Biochemist: What surface of the target does this binder cover?

Structural biologist: A helical face of bacterial small ribosomal subunit protein bS20, where lysines and arginines lie alongside hydrophobic patches and two acidic residues. All structures and binding outcomes here are computed, and would need confirming by experiment.

Biochemist: The target sequence is: MRNRMNKSKMKTVIHKLDEAVAAGSSDEAKEALRKAISVVAKTASKGTIHKKNASRKISRLTKRVNAMTAAA

The starting binder, a nanobody, is: QVQLVESGGGLVQAGGSLRLSCAASGFTVSDNNMYWYRQAPGKEREWVAAIEKSSGKTRYADSVKGRFTISRDNAKNTVYLQMNSLKPEDTAVYYCNVLVWDDDDGPYDYWGQGTQVTVSA

The two are predicted to dock like this:
């Protein structure tokens, strides 16, 4: 069950990021992004997901959050 | 298969109004947070508005508050962006967006093709 627990942790942090973006809270979204990057990278280092898949997820999540702070 | 199709863009004079539509398929709109983003030429993509799953609570970027309204019609599985009091700086391609959750590999980040909005002075 270690792979299931690792995927569950990843889903939890990405869900929290999605909720922060939906709430329009850029500060909360940036904090959630830092946590999500750490967990996704850790999940890839354990072999639960492929490193290229992890890179793609991190890049896409980062772009979503950066779009909240585009020049005001 | 998840698909988002935006429509309703066009050319409008400053002060005018447009209503954008995002027809969704492959998932249920009310089960997901739904978003509008926009990208002006030579600029980074900008978050515009969100509607929360279940509750339907809405949020807006400061630049559009009071002028834009996001809404949804769950029976039609469609999200809307009503844009009033349009300004030239609202000129952009507008994108509908969702993160769709999957048990194994999700979530997946889906975007529509975009619809062009051009606001003339």
């Amino acid at each position: 069950m270690r792979n299931r627990m690792n995927k569950s942790k990843m889903k939890t942090v990405i869900h929290k990021l999605d909720e922060a973006v939906a709430a329009g809270s850029s500060d909360e979204a940036k904090e959630a992004l830092r946590k999500a990057i750490s967990v996704v990278a850790k999940t890839a280092s354990k072999g639960t997901i492929h490193k290229k898949n992890a890179s793609r997820k991190i890049s896409r999540l980062t772009k979503r959050v950066n779009a909240m702070t585009a020049a005001a | 298969q998840v698909q988002l199709v935006e429509s309703g863009g066009g050319l409008v004079q400053a002060g005018g109004s447009l209503r954008l539509s995002c027809a969704a398929s492959g998932f249920t709109v009310s089960d997901n947070n739904m978003y509008w983003y926009r990208q002006a030429p030579g600029k980074e993509r900008e978050w515009v508005a969100a509607i929360e799953k279940s509750s339907g609570k809405t949020r807006y970027a400061d630049s559009v508050k009071g002028r834009f309204t996001i809404s949804r019609d769950n029976a039609k599985n469609t999200v809307y962006l009503q844009m009033n009091s349009l300004k030239p700086e609202d000129t952009a391609v507008y994108y509908c967006n969702v993160l769709v959750w999957d048990d194994d590999d999700g979530p997946y980040d889906y975007w529509g093709q975009g619809t062009q909005v051009t606001v003339s002075a």

How do they meet?

Structural biologist: Numbering each chain sequentially, the binder's CDR1 and CDR2 loops sit around target Asp18 to Ala23. CDR3 reaches target Lys7, Ile14, Lys57 and Arg64, while framework Trp47 rests against target Ala67 and Met68. Each trial makes substitutions in the working design, the best binder so far.

Biochemist: Following tyrosine 35 to tryptophan, how does the binder compare with the starting design?

Structural biologist: It is predicted to bind far worse. In CDR1, Tyr35 hydrogen-bonds to target Asp18 and the backbone of Asp18 and Ala22, while packing against Val21 and Ala22. Tryptophan, bulkier and lacking the hydroxyl, yields no reliable pose.

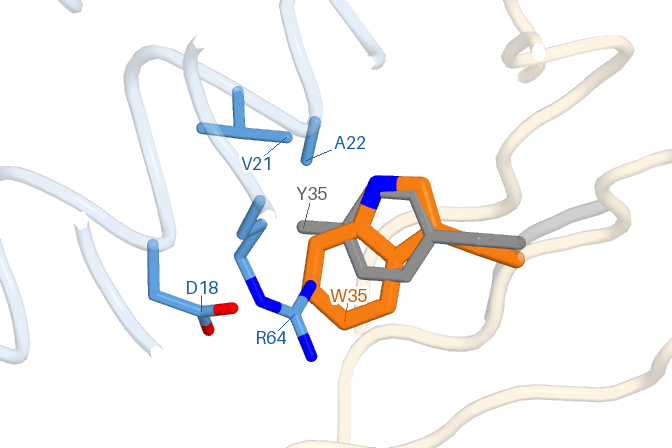
Tyrosine 35 to tryptophan, with the old side chain gray, the new one orange, and target Asp18, Val21, Ala22 and Arg64 blue. These views use one predicted model apiece and draw its polar contacts as dashes; the text counts only contacts that most of the models share.

Biochemist: Is binding worse after tyrosine 35 to leucine, alanine 50 to serine and glycine 106 to asparagine?

Structural biologist: Yes, predicted binding is worse. Leu35 only grazes target Val21 and Arg64, and Asn106 brushes Lys7. Ser50 adds a hydrogen bond to the target's Ala22 backbone, but the gains apparently cannot replace tyrosine's network.

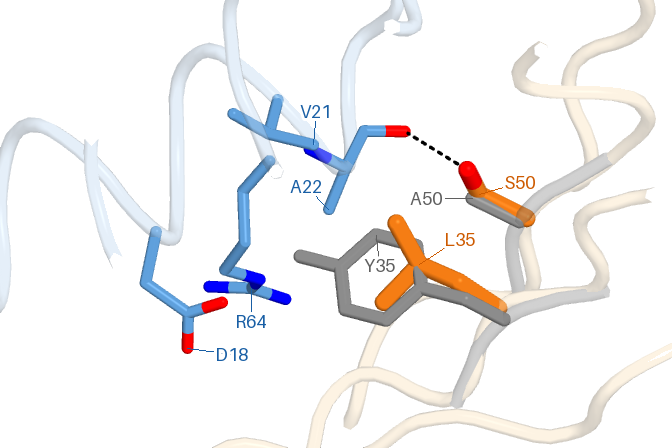
Tyrosine 35 to leucine and alanine 50 to serine, near target Asp18, Val21 and Ala22.

Biochemist: Does tyrosine 35 to aspartate help or hurt?

Structural biologist: It hurts badly in the prediction, leaving no dependable pose. Aspartate removes the ring and probably brings negative charge near target Asp18.

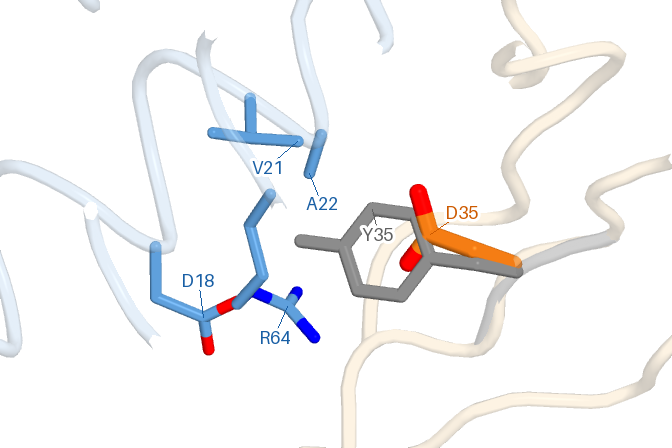
Tyrosine 35 to aspartate, overlaid on the earlier pose beside target Asp18 and Ala22.

Biochemist: What does glycine 106 to glutamate do to the interaction?

Structural biologist: Nothing notable; the modelled interaction holds. This CDR3 position gains a salt bridge to target Lys57, while binder Asp105 trades its backbone bond to Lys57 for a bridge to target Lys11. The changes may offset one another, and glycine stays.

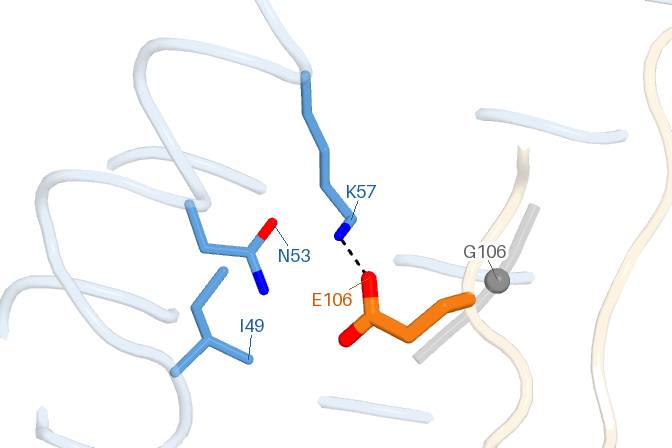
Glycine 106 to glutamate, with target Ile49, Asn53 and Lys57.

Biochemist: How does glutamate 52 to tryptophan compare with the working design?

Structural biologist: It is expected to bind worse. The CDR2 tryptophan packs against target Ala22 and Ala23, which glutamate only skims, but binder Lys53 loses its salt bridge to target Glu19. The bulk may disturb the loop.

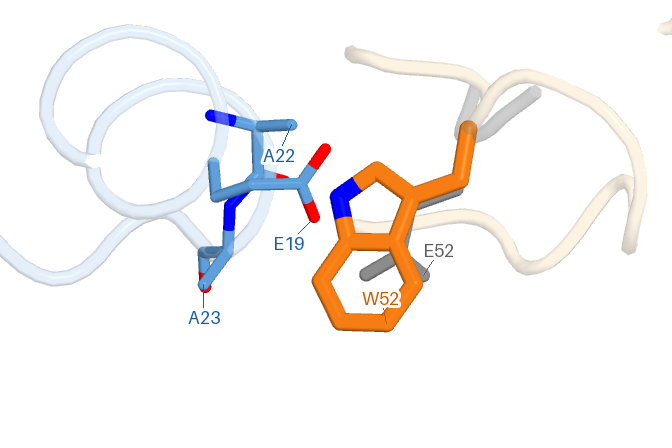
Glutamate 52 to tryptophan, with target Glu19, Ala22 and Ala23.

Biochemist: Is binding worse after arginine 59 to tyrosine, aspartate 105 to glycine and glycine 106 to leucine?

Structural biologist: No, it is predicted to be about the same, and none is kept. Leu106 gains packing against target Met10, Ile49 and Lys57. However, Tyr59 lacks arginine's hydrogen bond to the target's Ala23 backbone, and the bridge to target Glu19 disappears.

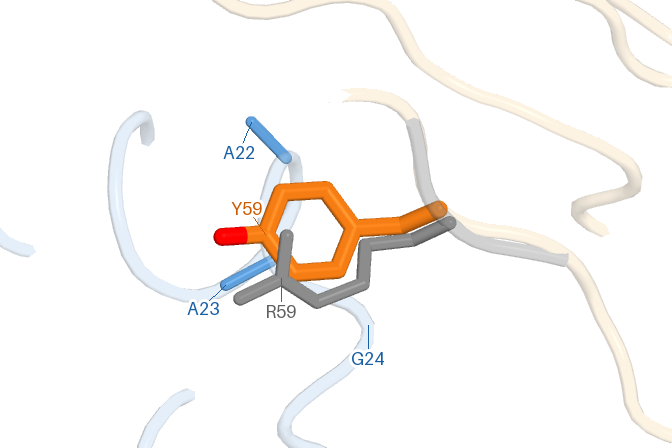
Arginine 59 to tyrosine, with target Ala22, Ala23 and Gly24.

Biochemist: Do tyrosine 35 to glutamine and alanine 50 to tryptophan help or hurt?

Structural biologist: They hurt predicted binding severely, and no trustworthy pose emerges. Both original residues lie against target Ala22, and this trial cannot separate their effects.

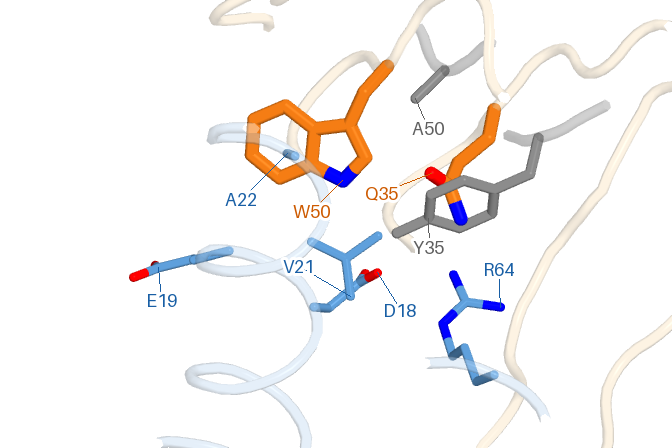
Tyrosine 35 to glutamine and alanine 50 to tryptophan, near target Asp18, Val21 and Ala22.

Biochemist: What does alanine 50 to tryptophan do alone?

Structural biologist: It greatly loosens the modelled interaction, leaving the pose uncertain. Ala50 in CDR2 fits against target Ala22, probably with too little room for a double ring.

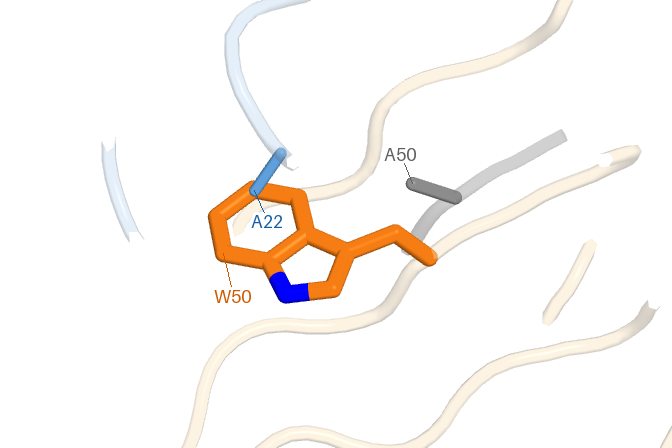
Alanine 50 to tryptophan, beside target Ala22.

Biochemist: How does the binder compare after leucine 99 to proline, tryptophan 101 to tyrosine and aspartate 109 to arginine?

Structural biologist: Predicted binding is far worse, without a reliable pose. Originally, Leu99 packs against target Asp18, Trp101 covers Lys11, Ile14 and His15, and Asp109 pairs with Arg64. Reversing that charge could cause repulsion, and proline could distort CDR3, but neither effect is isolated.

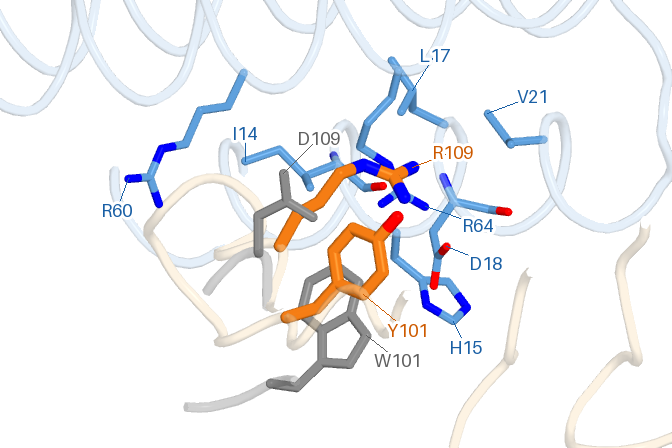
Tryptophan 101 to tyrosine and aspartate 109 to arginine, overlaid on the earlier pose near target Ile14, His15 and Arg64.

Biochemist: Is binding worse after tyrosine 35 to arginine, glutamate 52 to arginine and glycine 106 to serine?

Structural biologist: Yes, far worse in the prediction, with no convincing placement. Losing Tyr35 may be enough, though extra positive charge could also suit this basic target poorly.

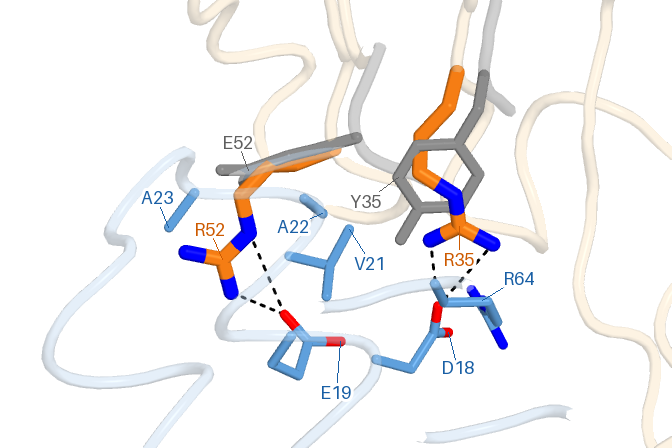
Tyrosine 35 to arginine and glutamate 52 to arginine, near target Asp18, Glu19, Ala22 and Arg64.

Biochemist: Does tyrosine 35 to alanine help or hurt?

Structural biologist: It hurts computed binding greatly. Alanine makes no lasting target contact, and new packing of binder Tyr108 against target Arg60 does not compensate. This suggests that tyrosine's own contacts matter, since a methyl group is unlikely to clash.

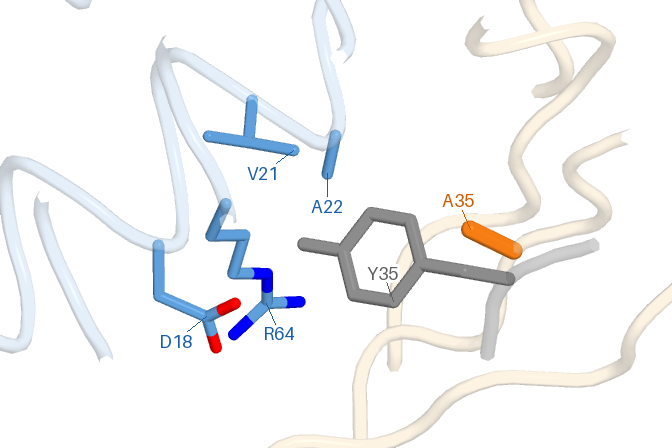
Tyrosine 35 to alanine, with target Asp18, Val21 and Ala22.

Biochemist: What do tyrosine 35 to phenylalanine and alanine 50 to valine do?

Structural biologist: They loosen the predicted interaction. Both retain their packing, but phenylalanine cannot make tyrosine's hydrogen bonds, and binder Arg59 loses its bond to target Ala23. The hydroxyl probably matters, although valine may share the blame.

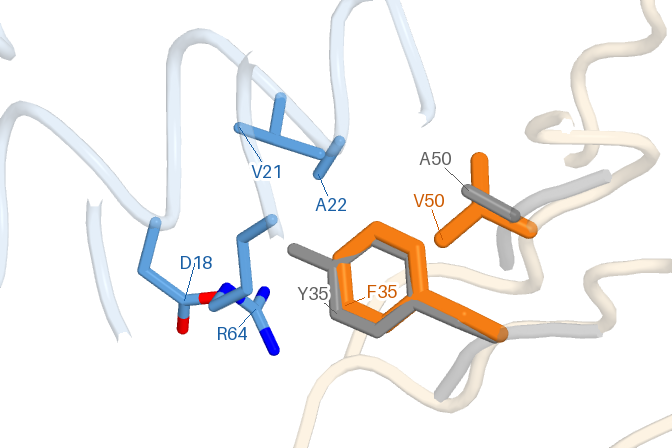
Tyrosine 35 to phenylalanine and alanine 50 to valine, near target Asp18, Val21 and Ala22.

Biochemist: How does tyrosine 35 to glutamate compare with the working design?

Structural biologist: It is predicted to bind far worse, with no settled pose. Despite reaching further than aspartate, it presumably has the same difficulty facing target Asp18.

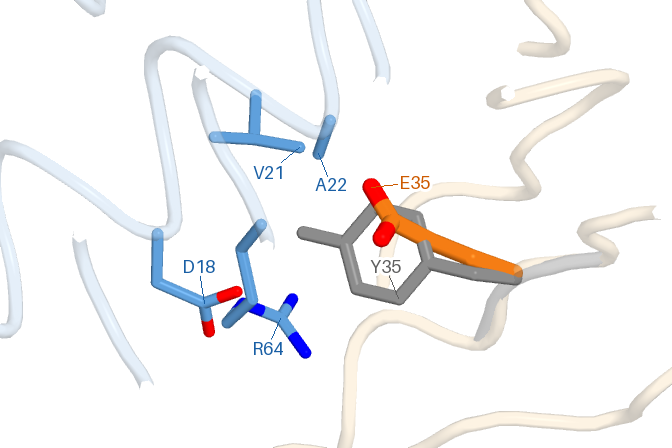
Tyrosine 35 to glutamate, overlaid on the earlier pose beside target Asp18 and Ala22.

Biochemist: Is binding worse after tryptophan 101 to phenylalanine?

Structural biologist: No, it is predicted to be better, and this becomes the working design. The smaller ring keeps target Ile14 and His15 and exchanges Lys11 for Asp18. Binder Lys53 gains a hydrogen bond to target His15, and the Pro107 backbone gains one to target Lys57, suggesting that the loops settle more snugly.

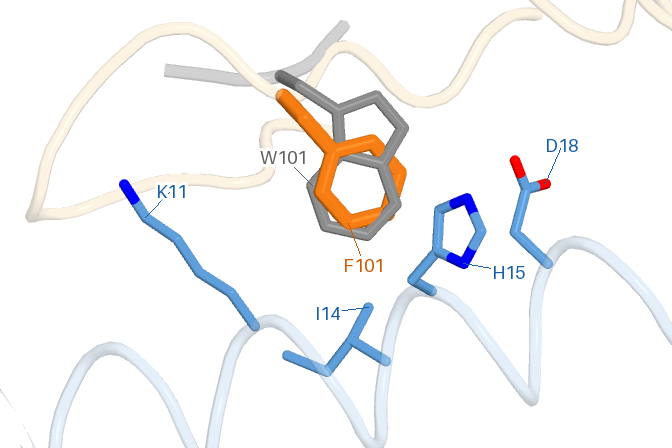
Tryptophan 101 to phenylalanine, with target Lys11, Ile14, His15 and Asp18.

Biochemist: Do glutamate 52 to glutamine and aspartate 109 to glutamate help or hurt?

Structural biologist: They help predicted binding, and both are carried forward. Neutral Gln52 packs against target Ala22, while the longer Glu109 keeps the Arg64 salt bridge but stops packing against Arg60. Binder Asn33 also gains a hydrogen bond to target Glu19. Either substitution could be responsible.

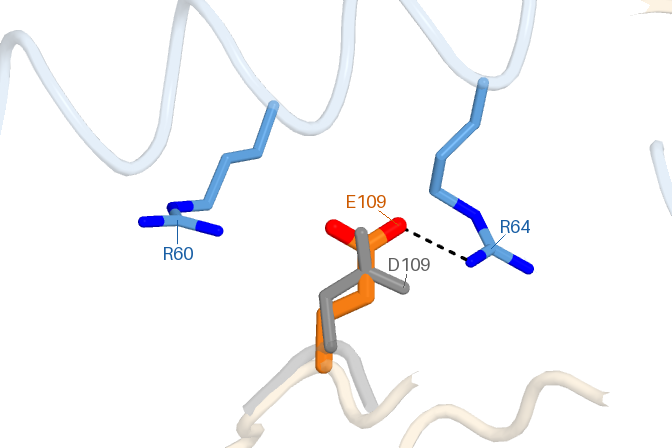
Aspartate 109 to glutamate, with target Arg60 and Arg64.

Biochemist: What do arginine 59 to glycine and leucine 99 to proline do?

Structural biologist: They loosen the modelled interaction. Glycine gives up the hydrogen bond and packing at target Ala23, and proline keeps target Arg64 but loses Asp18. Binder Lys53 also loses its bonds to target His15 and Glu19. New CDR3 contacts apparently fall short of compensating.

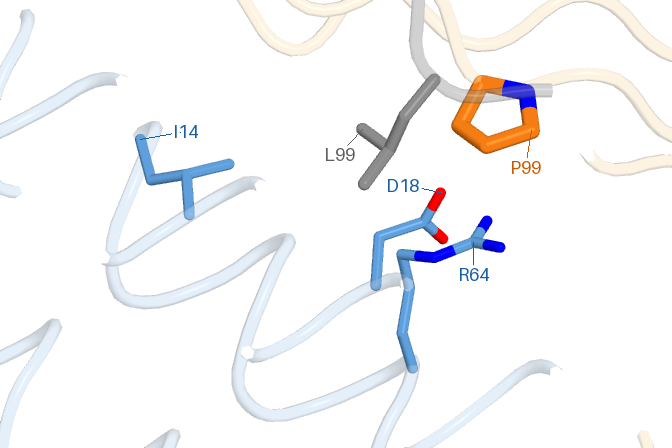
Leucine 99 to proline, with target Ile14, Asp18 and Arg64.

Biochemist: How does the binder compare after asparagine 33 to isoleucine and glycine 106 to aspartate?

Structural biologist: It is expected to bind far worse. In CDR1, Ile33 replaces hydrogen bonds to target Asp18 and Glu19 with packing. Asp106 forms a salt bridge to target Lys57, but binder Lys53 loses its bridge to Glu19. Covering acids with a nonpolar side chain may be costly, though this trial does not isolate that.

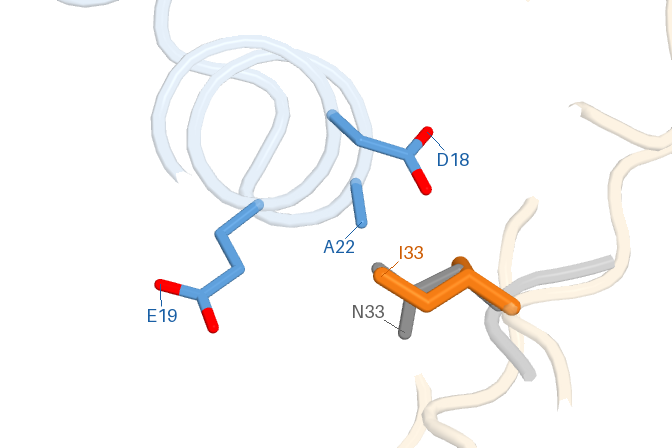
Asparagine 33 to isoleucine, with target Asp18, Glu19 and Ala22.

Biochemist: Is binding worse after asparagine 33 to histidine?

Structural biologist: No, predicted binding is about the same, so the working design stands. Histidine loses the hydrogen bond to target Asp18, keeps one to Glu19 and packs against both, perhaps an even trade.

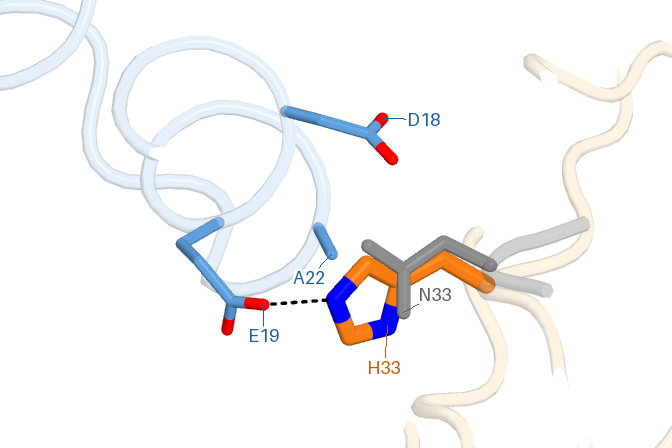
Asparagine 33 to histidine, with target Asp18, Glu19 and Ala22.

Biochemist: Do asparagine 33 to histidine, aspartate 104 to tyrosine and tyrosine 108 to glutamine together help or hurt?

Structural biologist: They help predicted binding, and all are kept. His33 packs against target Asp18, Glu19 and Ala22 without hydrogen bonds. The backbones of binder Asp103 and Tyr104 bond to target Lys7, and Gln108 brushes Lys57. Binder Phe101 gains target Met10 and Lys11 but leaves His15, while binder Lys53 loses its bonds to His15 and Glu19. Histidine alone makes little difference, so the CDR3 substitutions probably contribute, though the contacts do not clearly explain the gain.

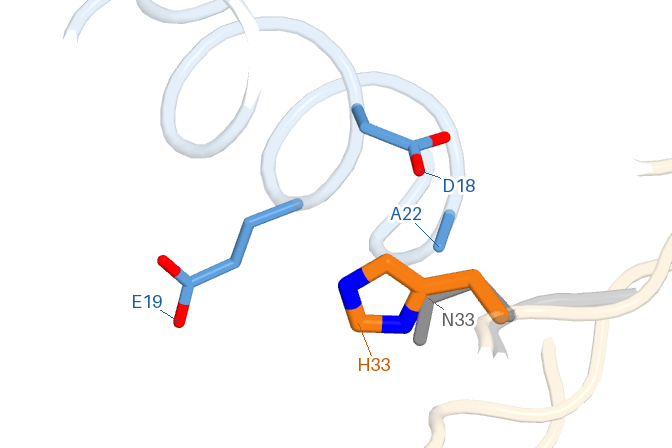
Asparagine 33 to histidine in the combined variant, beside target Asp18, Glu19 and Ala22.

Biochemist: Which design is best overall?

Structural biologist: That one, carrying His33, Gln52, Phe101, Tyr104, Gln108 and Glu109. It has a confidently modelled interface and is predicted to bind far better than the starting design.

Its sequence is: QVQLVESGGGLVQAGGSLRLSCAASGFTVSDNHMYWYRQAPGKEREWVAAIQKSSGKTRYADSVKGRFTISRDNAKNTVYLQMNSLKPEDTAVYYCNVLVFDDYDGPQEYWGQGTQVTVSA

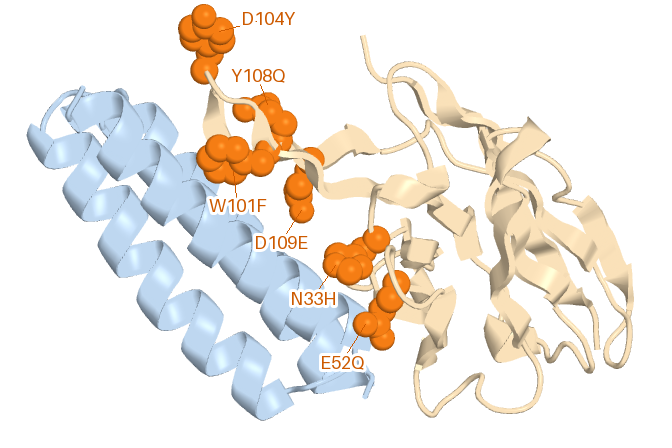
The final complex, with the target pale blue, the binder pale orange and side chains that differ from the start as orange spheres.

Biochemist: What does this target want from a binder?

Structural biologist: Above all, the predictions favor binder Tyr35, whose ring and hydroxyl together fit target Asp18, Val21 and Ala22. Nearby, they favor a small residue at binder position 50, glutamine at 52, and polar histidine or asparagine at 33, with Arg59 holding target Ala23. In CDR3, they favor phenylalanine at 101 over target Ile14, leucine at 99, and an acid at 109 facing target Arg64. Binder positions 103 to 107 hold target lysines mainly through their backbone, and added side-chain contacts at 106 bring no net gain.

They disfavor every replacement tried for Tyr35, and tryptophan at 50 or 52. Proline at 99, isoleucine at 33 and arginine at 109 also look best avoided, although each appears only alongside other substitutions.